Designing an antibody against Transcriptional Coactivator p15

Target, Transcriptional Coactivator p15 (PC4) from Rhodobacterales: MALITQIPKNSREEYRVTRDEFQGHDLINIRVYFASEDGEMRPDGQGASFRVSLLPDFMDALSKAEAA

Starting antibody Fv, each chain numbered sequentially: VH: QVQLKESGPGLVAPSQSLSITCTVSGFSLTDYNVNWIRQPPGKGLEWLGMIWDDGDAYYNSALKSRLSITKDNSKSQVFLKMNSLQTDDTARYYCARGDDEVGTFGAFAYWGQGTLVTVSA VL: DIQMTQTTSSLSASLGDRVTISCRASHDVSYNLNWYQQKPDGTLKLLIYYASLLASGVPSRFSGSGSGTDYSLTISNLEQEDVATYFCQQFKTDILTFGGGTKLEIK

In silico complex, binder last:
């Protein structure tokens, strides 16, 4: 699992974009992490995982959403 | 409503092959991975392998030489085959659906009730 | 492969108690850890995913915690329906593995 980037969501949360290989499948994960009371960042249930082969489709969809 | 149901032979002789069918409903096998897990009587759970939505199968390395997982998307069926059965292959066999939407590819939110397979002479 | 160890194979507690079930991984699993409940009839249910996130429909008296190699399931206000065996399971590596289970009984 490789952390690619973090994108701030608010003062307590961030999106983490990771790239991982699982059982021969190359995956992108985007998941919210939050600061717990002990100061450690922990995963939230808000997230998605998809095959890297779908990344062009996701990029296209996001471009369309921006233009709307 | 998501359901999985295993159907197997019940009793099998040593050295023979095991075939179990998992019939699913409430979802498409082209959208979700299906896992096989077994539990010997009075013991813990052992993951056997999974078949991905694209049909690629991945196996527990300890059992890979004896296992085959296949599916028929149009019949909503996943098949487990295990060769060269021994008495310690006696177990309850489960199929379970993975869920990739919340980043829980290896989480099994939906389970069948399991089917008991006894390997005995 | 990552070995998952639940050193307590069985425990007994009273209704209303707070119990903690431990799970240790041989290697860091980085929150890639789930908890399952198996009822006496063999029925399996996902309780906790990603170490601490509550699965749909699971009572809030169940909680998960931990990081790295050490994880715990806590059951607060123990109820009769909690009689079950509890398994941890990691998905950090390609070969998914379970702990040996902790059987919980109500005395």
């Amino acid at each position: 699992m490789a952390l690619i980037t973090q994108i701030p969501k608010n003062s307590r949360e961030e999106y983490r974009v990771t790239r991982d290989e699982f059982q021969g499948h190359d995956l992108i994960n985007i998941r919210v992490y939050f600061a717990s009371e002990d100061g450690e960042m922990r995963p939230d249930g808000q997230g998605a995982s998809f095959r890297v082969s779908l990344l062009p489709d996701f990029m296209d969809a996001l471009s369309k959403a921006e233009a709307a | 409503q998501v359901q999985l149901k295993e159907s197997g032979p019940g009793l099998v002789a040593p050295s023979q092959s095991l075939s179990i069918t998992c019939t699913v409903s409430g979802f498409s096998l082209t959208d979700y991975n299906v896992n096989w897990i077994r539990q010997p009587p009075g013991k813990g759970l052992e993951w056997l392998g999974m078949i991905w939505d694209d049909g690629d199968a991945y196996y527990n390395s300890a059992l890979k030489s004896r296992l085959s997982i296949t599916k028929d998307n149009s019949k909503s069926q996943v098949f487990l085959k295990m060769n060269s059965l021994q008495t310690d292959d006696t177990a309850r066999y489960y199929c379970a659906r993975g869920d990739d939407e919340v980043g829980t590819f290896g989480a099994f939110a939906y389970w069948g009730q399991g089917t008991l397979v006894t390997v005995s002479a | 492969d990552i070995q998952m160890t639940q050193t307590t194979s069985s425990l007994s507690a009273s209704l209303g108690d707070r119990v903690t079930i431990s799970c240790r991984a041989s290697h860091d699993v980085s929150y890639n850890l789930n908890w399952y409940q198996q009822k006496p009839d063999g029925t399996l249910k996902l309780l906790i995913y990603y170490a601490s996130l509550l699965a749909s429909g699971v009572p809030s008296r169940f909680s998960g915690s931990g990081s790295g190699t050490d994880y715990s399931l806590t059951i607060s206000n123990l109820e009769q329906e909690d009689v079950a065996t509890y398994f941890c399971q990691q998905f950090k590596t390609d070969i998914l593995t379970f702990g040996g289970g902790t059987k919980l009984e109500i005395k």

All structures and binding outcomes here are computed predictions, not measurements.

1. Heavy Y58 rests against target Q23, while heavy E101 and light N32 make no lasting contact. Does changing heavy Y to R at position 58, heavy E to I at 101 and light N to L at 32 help or hurt? Prediction: It hurts, and the starting design stays. The candidate has no reliable modelled placement, so contacts cannot explain the loss.

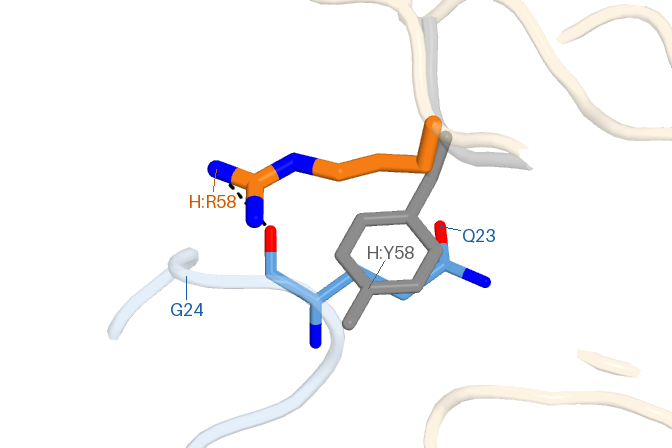
Heavy Y to R at 58 beside target Q23 and G24, with old side chains gray, new ones orange and target residues blue in all close-ups. The close-ups each come from a single predicted structure, whose polar contacts are dashed; the discussion ignores those that don't recur across predictions.

2. Heavy F105, in CDR-H3, lies against target F22 and L27. Does heavy F to P at position 105 raise binding? Prediction: It does, and the change is kept. Proline holds the same hydrophobic contacts, while heavy Y58 reaches target G24 and light L53 reaches target G45. The compact ring may stiffen the loop and let its neighbors settle closer.

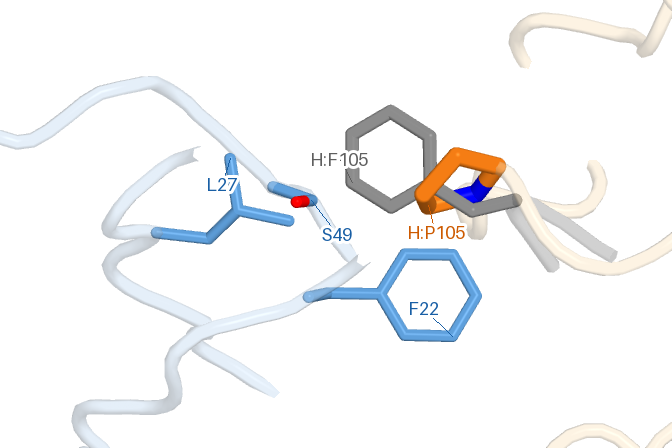
Heavy F to P at 105, with target F22, L27 and S49.

3. Light N32, in CDR-L1, has no stable partner. Does the antibody bind better with light N to K at position 32? Prediction: No, about the same, so the change is set aside. Lysine touches target M1 and forms a salt bridge with target D20, but the cost of shedding water may cancel the benefit.

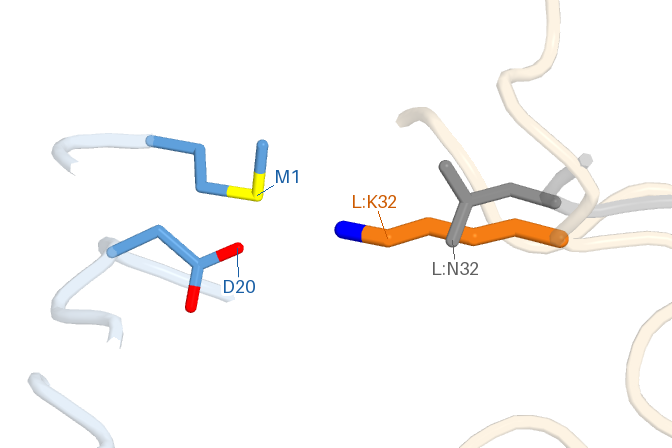
Light N to K at 32, with target M1 and D20.

4. Heavy V102 hydrogen-bonds through its backbone to target R31, light N32 remains unpartnered, and light L53 lies against target D44 and G45. Which direction does binding move with heavy V to T at position 102, light N to K at 32 and light L to N at 53? Prediction: Upward, and all three are kept.

Heavy T102 retains the backbone bond, light K32 pairs with target D20, and light N53 hydrogen-bonds to the backbone of target G45. Light Y49 and F91 also meet target G45 and F22, respectively. Lysine alone was neutral, so the gain probably needs one or both of the other changes.

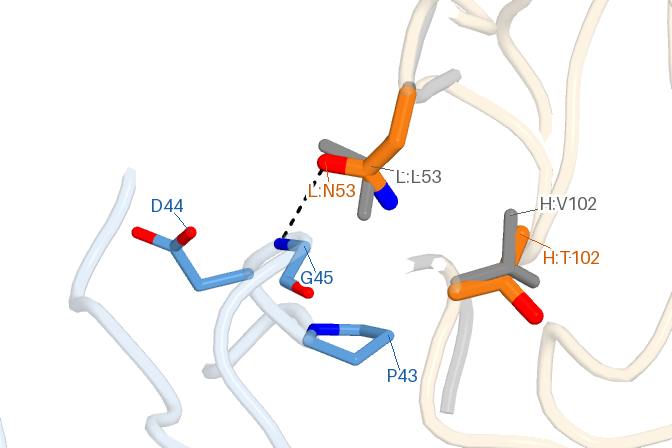
Light L to N at 53 and heavy V to T at 102, with target P43, D44 and G45.

5. Light Y31 hydrogen-bonds to target E40 and leans on target R42 and P43. Is light Y to T at position 31 worth pursuing for binding? Prediction: No, it binds worse and is dropped. Threonine keeps only the contact with target P43, and is probably too short to span this stretch as tyrosine does.

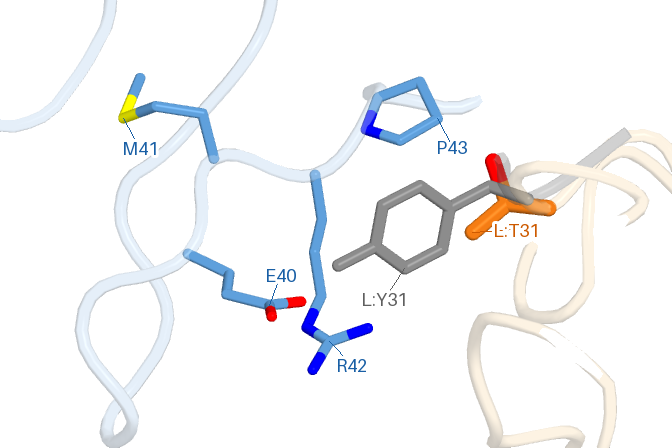
Light Y to T at 31, with target E40, M41, R42 and P43.

6. Light Y50, in CDR-L2, sits against target R31 and P43. Does light Y to F at position 50 help or hurt? Prediction: Neither, so tyrosine stays. Phenylalanine preserves both contacts, suggesting that the ring matters more than the hydroxyl.

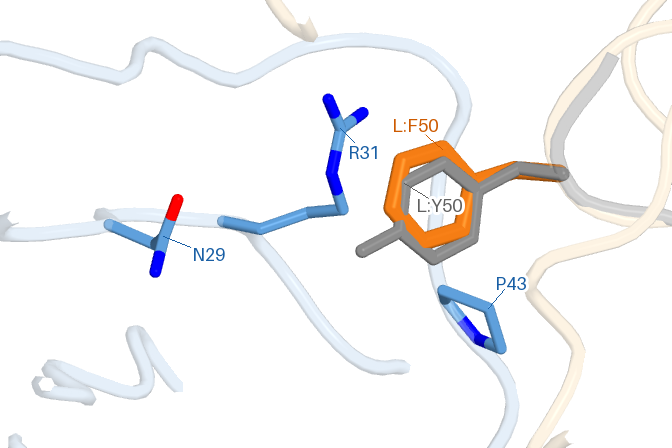
Light Y to F at 50, with target N29, R31 and P43.

7. Heavy D54 hydrogen-bonds to target H25 and forms a salt bridge with target R51, while the backbone of heavy T102 binds target R31. Do heavy D to N at position 54 and heavy T to E at 102 raise binding? Prediction: They don't; they lower it sharply, and both are dropped. Heavy N54 only grazes its former partners, and heavy E102 gives up the backbone bond and touches target G45. Losing the charge pair is a plausible cause, though neither change is tested alone.

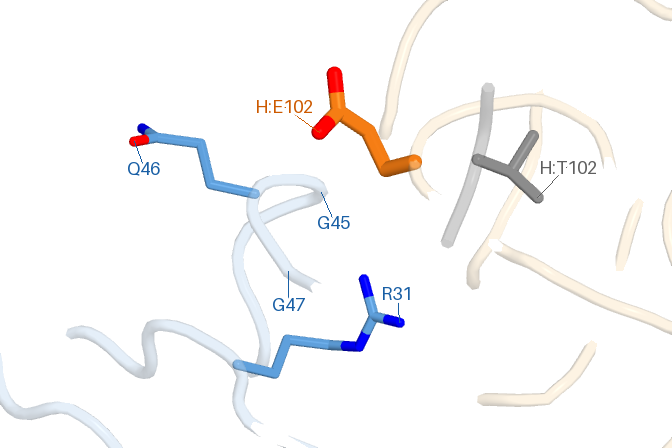
Heavy T to E at 102, with target R31, G45, Q46 and G47.

8. Heavy W52 covers target F22, Q23 and H25 and hydrogen-bonds to the Q23 backbone. Heavy G103 binds target R31 through its backbone, and light S52 skims target P43. Does the antibody bind better with heavy W to F at position 52, heavy G to A at 103 and light S to T at 52? Prediction: No, worse, and none is kept.

Heavy F52 loses target F22 and the hydrogen bond, which its ring cannot donate. Heavy A103 keeps its bond and adds target A48, while light T52 has no steady partner. The missing indole is a likely, unproven cause.

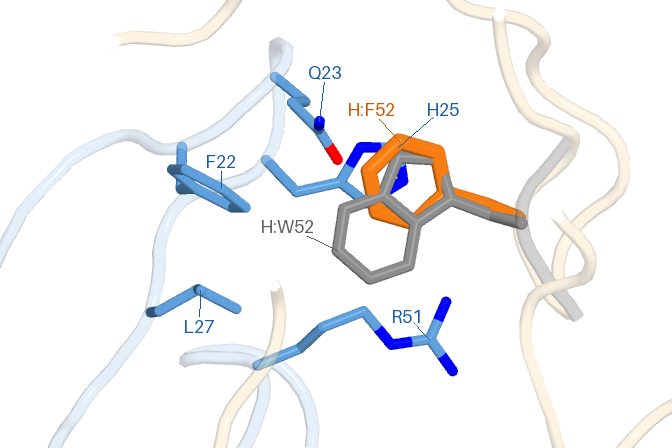
Heavy W to F at 52, with target F22, Q23, H25, L27 and R51.

9. Heavy T104 only brushes target R31. Which direction does binding move with heavy T to V at position 104? Prediction: Nowhere; it stays flat, and threonine remains. The similarly shaped valine is just as peripheral, so the hydroxyl seems to contribute little.

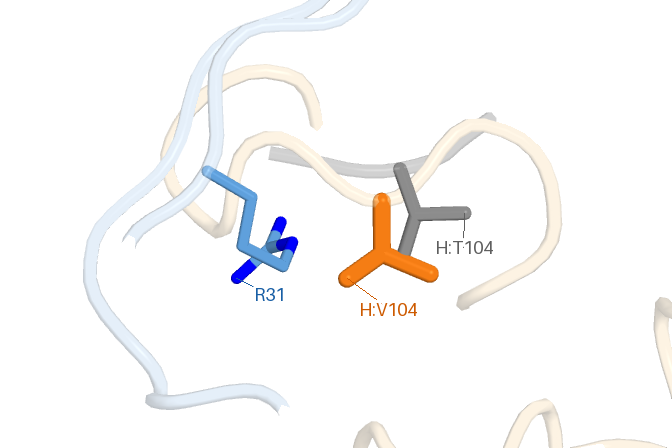
Heavy T to V at 104, with target R31.

10. Heavy T104 skims target R31, and light N53 binds the backbone of target G45. Is a candidate with heavy T to D at position 104 and light N to L at 53 worth pursuing? Prediction: No, it binds worse and is dropped. Heavy D104 finds no partner, and neighboring heavy G103 loses its bond to target R31. Light L53 touches target D44 and G45 without hydrogen bonding. Either an unpaired charge or leucine beside a polar loop could be responsible.

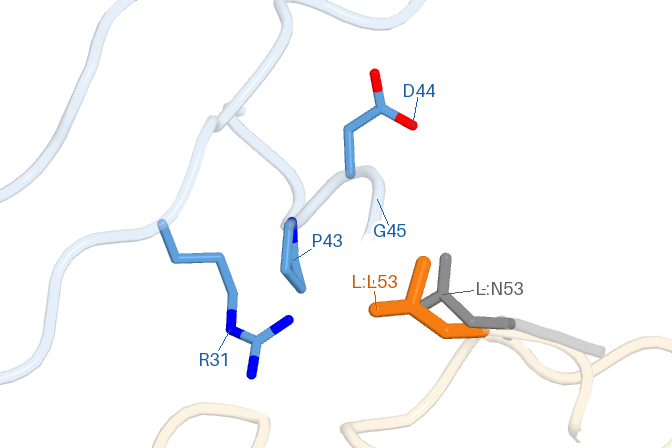
Light N to L at 53, with target R31, P43, D44 and G45.

11. Heavy Y58 lies along target Q23 and G24, and light L96 touches target F22. Does changing heavy Y to R at position 58 and light L to F at 96 help or hurt? Prediction: It hurts greatly, and both are dropped. Heavy R58 bonds to the target Q23 backbone but leaves G24, and light F96 touches target F22 and Q23. Meanwhile heavy W47 loses target Q23, and heavy W52 and D54 lose hydrogen bonds. Either newcomer may disturb the fit around this target turn.

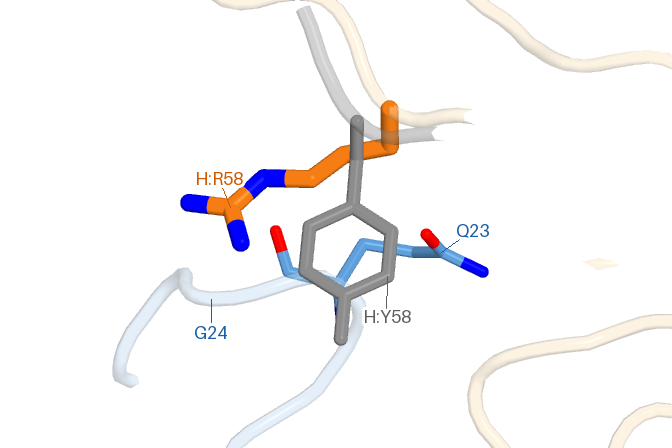
Heavy Y to R at 58, with target Q23 and G24.

12. Heavy D53 forms a salt bridge with target R51, heavy Y58 meets target Q23 and G24, and light Y50 meets target R31 and P43. Do heavy D to S at position 53, heavy Y to F at 58 and light Y to K at 50 raise binding? Prediction: They don't; they lower it steeply, and none is kept.

Heavy S53 trades the salt bridge for a hydrogen bond, although heavy D100 now pairs with target R51. Heavy F58 loses target G24, and light K50 puts positive charge near target R31. Repulsion probably contributes, but it is not isolated.

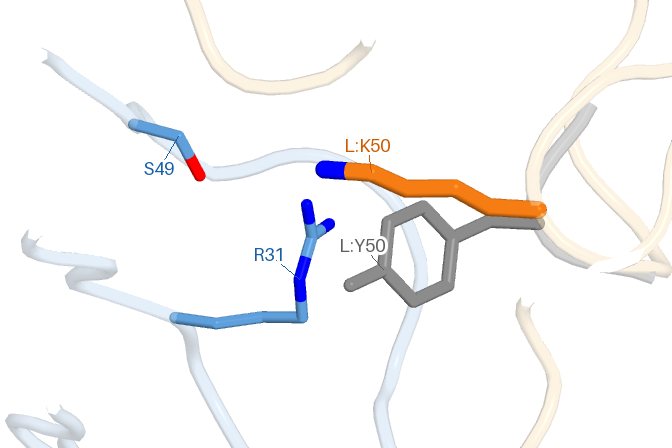
Light Y to K at 50, with target R31 and S49 and the old binder laid onto the new pose.

13. Light N53 hydrogen-bonds to the backbone of target G45. Does the antibody bind better with light N to K at position 53? Prediction: No, about the same, so asparagine stays. Lysine lies against target D44 and G45 without that bond, while heavy G103 and light Y50 gain bonds to target S49 and R31, respectively. Asparagine's bond therefore seems replaceable.

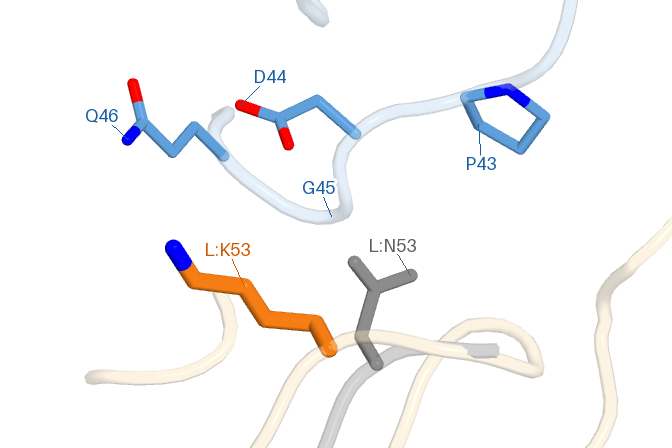
Light N to K at 53, with target P43, D44, G45 and Q46.

14. Neither heavy D99 nor light A55 makes lasting target contact. Which direction does binding move with heavy D to S at position 99 and light A to L at 55? Prediction: Upward, and both are kept. Neither new residue engages the target, but light N53 gains a bond to the target P43 backbone. Direct contacts do not explain the gain, which may come from better support of the loops.

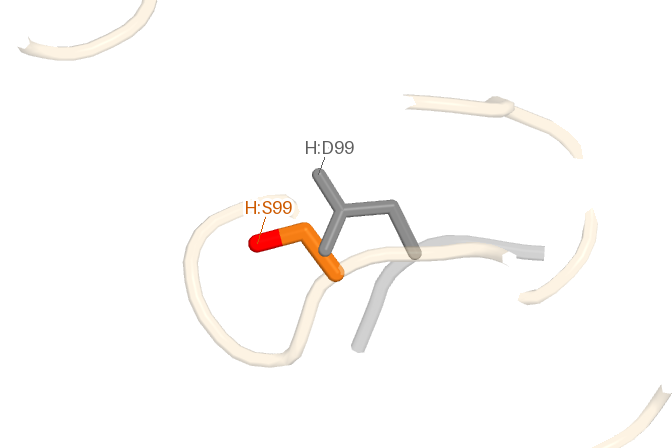
Heavy D to S at 99, with no target residue close enough to draw.

15. Heavy Y58 meets target Q23 and G24, light N53 binds the backbone of target P43 and G45, and light F91 grazes target F22. Is a candidate with heavy Y to F at position 58, light N to V at 53 and light F to I at 91 worth pursuing? Prediction: No, it binds worse and is dropped. Heavy F58 again loses target G24, light V53 keeps contact without hydrogen bonds, and light I91 stays marginal. The lost polar groups may share the blame.

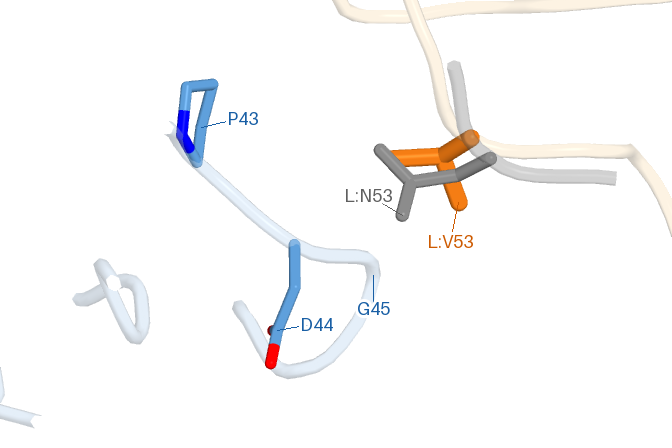
Light N to V at 53, with target P43, D44 and G45.

16. Heavy G106 skims target F22, while light Y50 hydrogen-bonds to target N29 and rests against target R31 and P43. Does changing heavy G to L at position 106 and light Y to S at 50 help or hurt? Prediction: It hurts badly, and both are dropped. Heavy L106 presses against target F22, but light S50 loses its hold, and heavy W47 and W52 lose contacts. The missing ring, crowding by leucine, or both could be at fault.

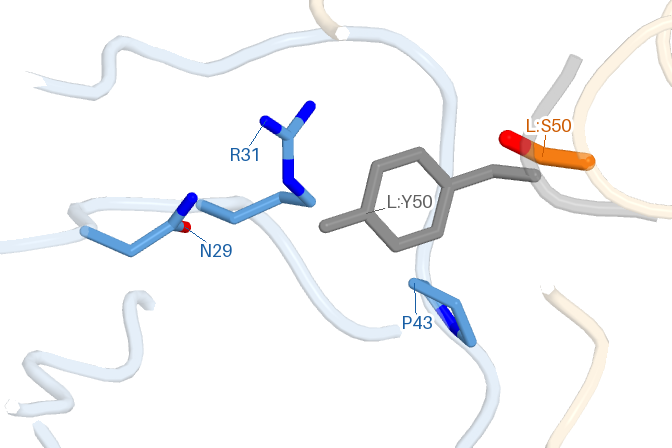
Light Y to S at 50, with target N29, R31 and P43.

The best design overall is candidate 14. It carries heavy S99, T102 and P105 with light K32, N53 and L55. It is predicted to bind far better than the start, with moderate confidence in the modelled interface.

Final sequence: VH: QVQLKESGPGLVAPSQSLSITCTVSGFSLTDYNVNWIRQPPGKGLEWLGMIWDDGDAYYNSALKSRLSITKDNSKSQVFLKMNSLQTDDTARYYCARGSDETGTPGAFAYWGQGTLVTVSA VL: DIQMTQTTSSLSASLGDRVTISCRASHDVSYKLNWYQQKPDGTLKLLIYYASNLLSGVPSRFSGSGSGTDYSLTISNLEQEDVATYFCQQFKTDILTFGGGTKLEIK

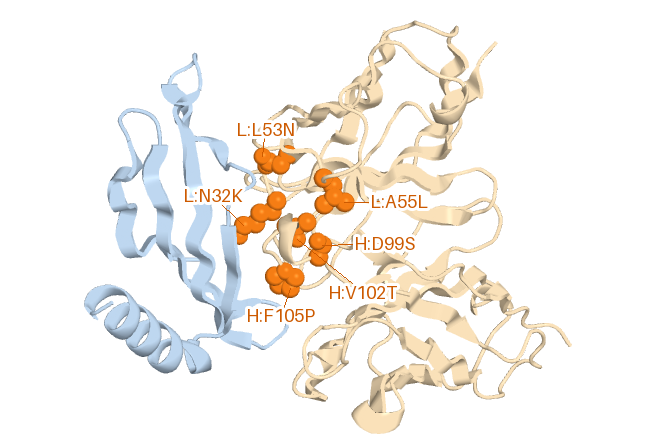
The whole final complex, with the target pale blue, the binder pale orange and side chains that differ from the start as orange spheres.

The predictions favor enclosing target F22 through H25 with aromatic heavy W52 and Y58 and compact heavy P105, supported by light D94 and L96. They favor acidic heavy D53 and D54 facing target R51, and backbone bonds from heavy T102 and G103 to target R31 and S49. Along target E40 through G45, they favor tyrosine at light 31, an aromatic ring at light 50 and a polar residue at light 53.

The predictions argue against shortening light Y31. Less certainly, because these changes came in groups, they argue against positive charge near target R31, neutralizing the acids at target R51, replacing heavy W52 or Y58, and adding bulk beside target F22. A new contact alone, even a salt bridge, need not improve predicted binding.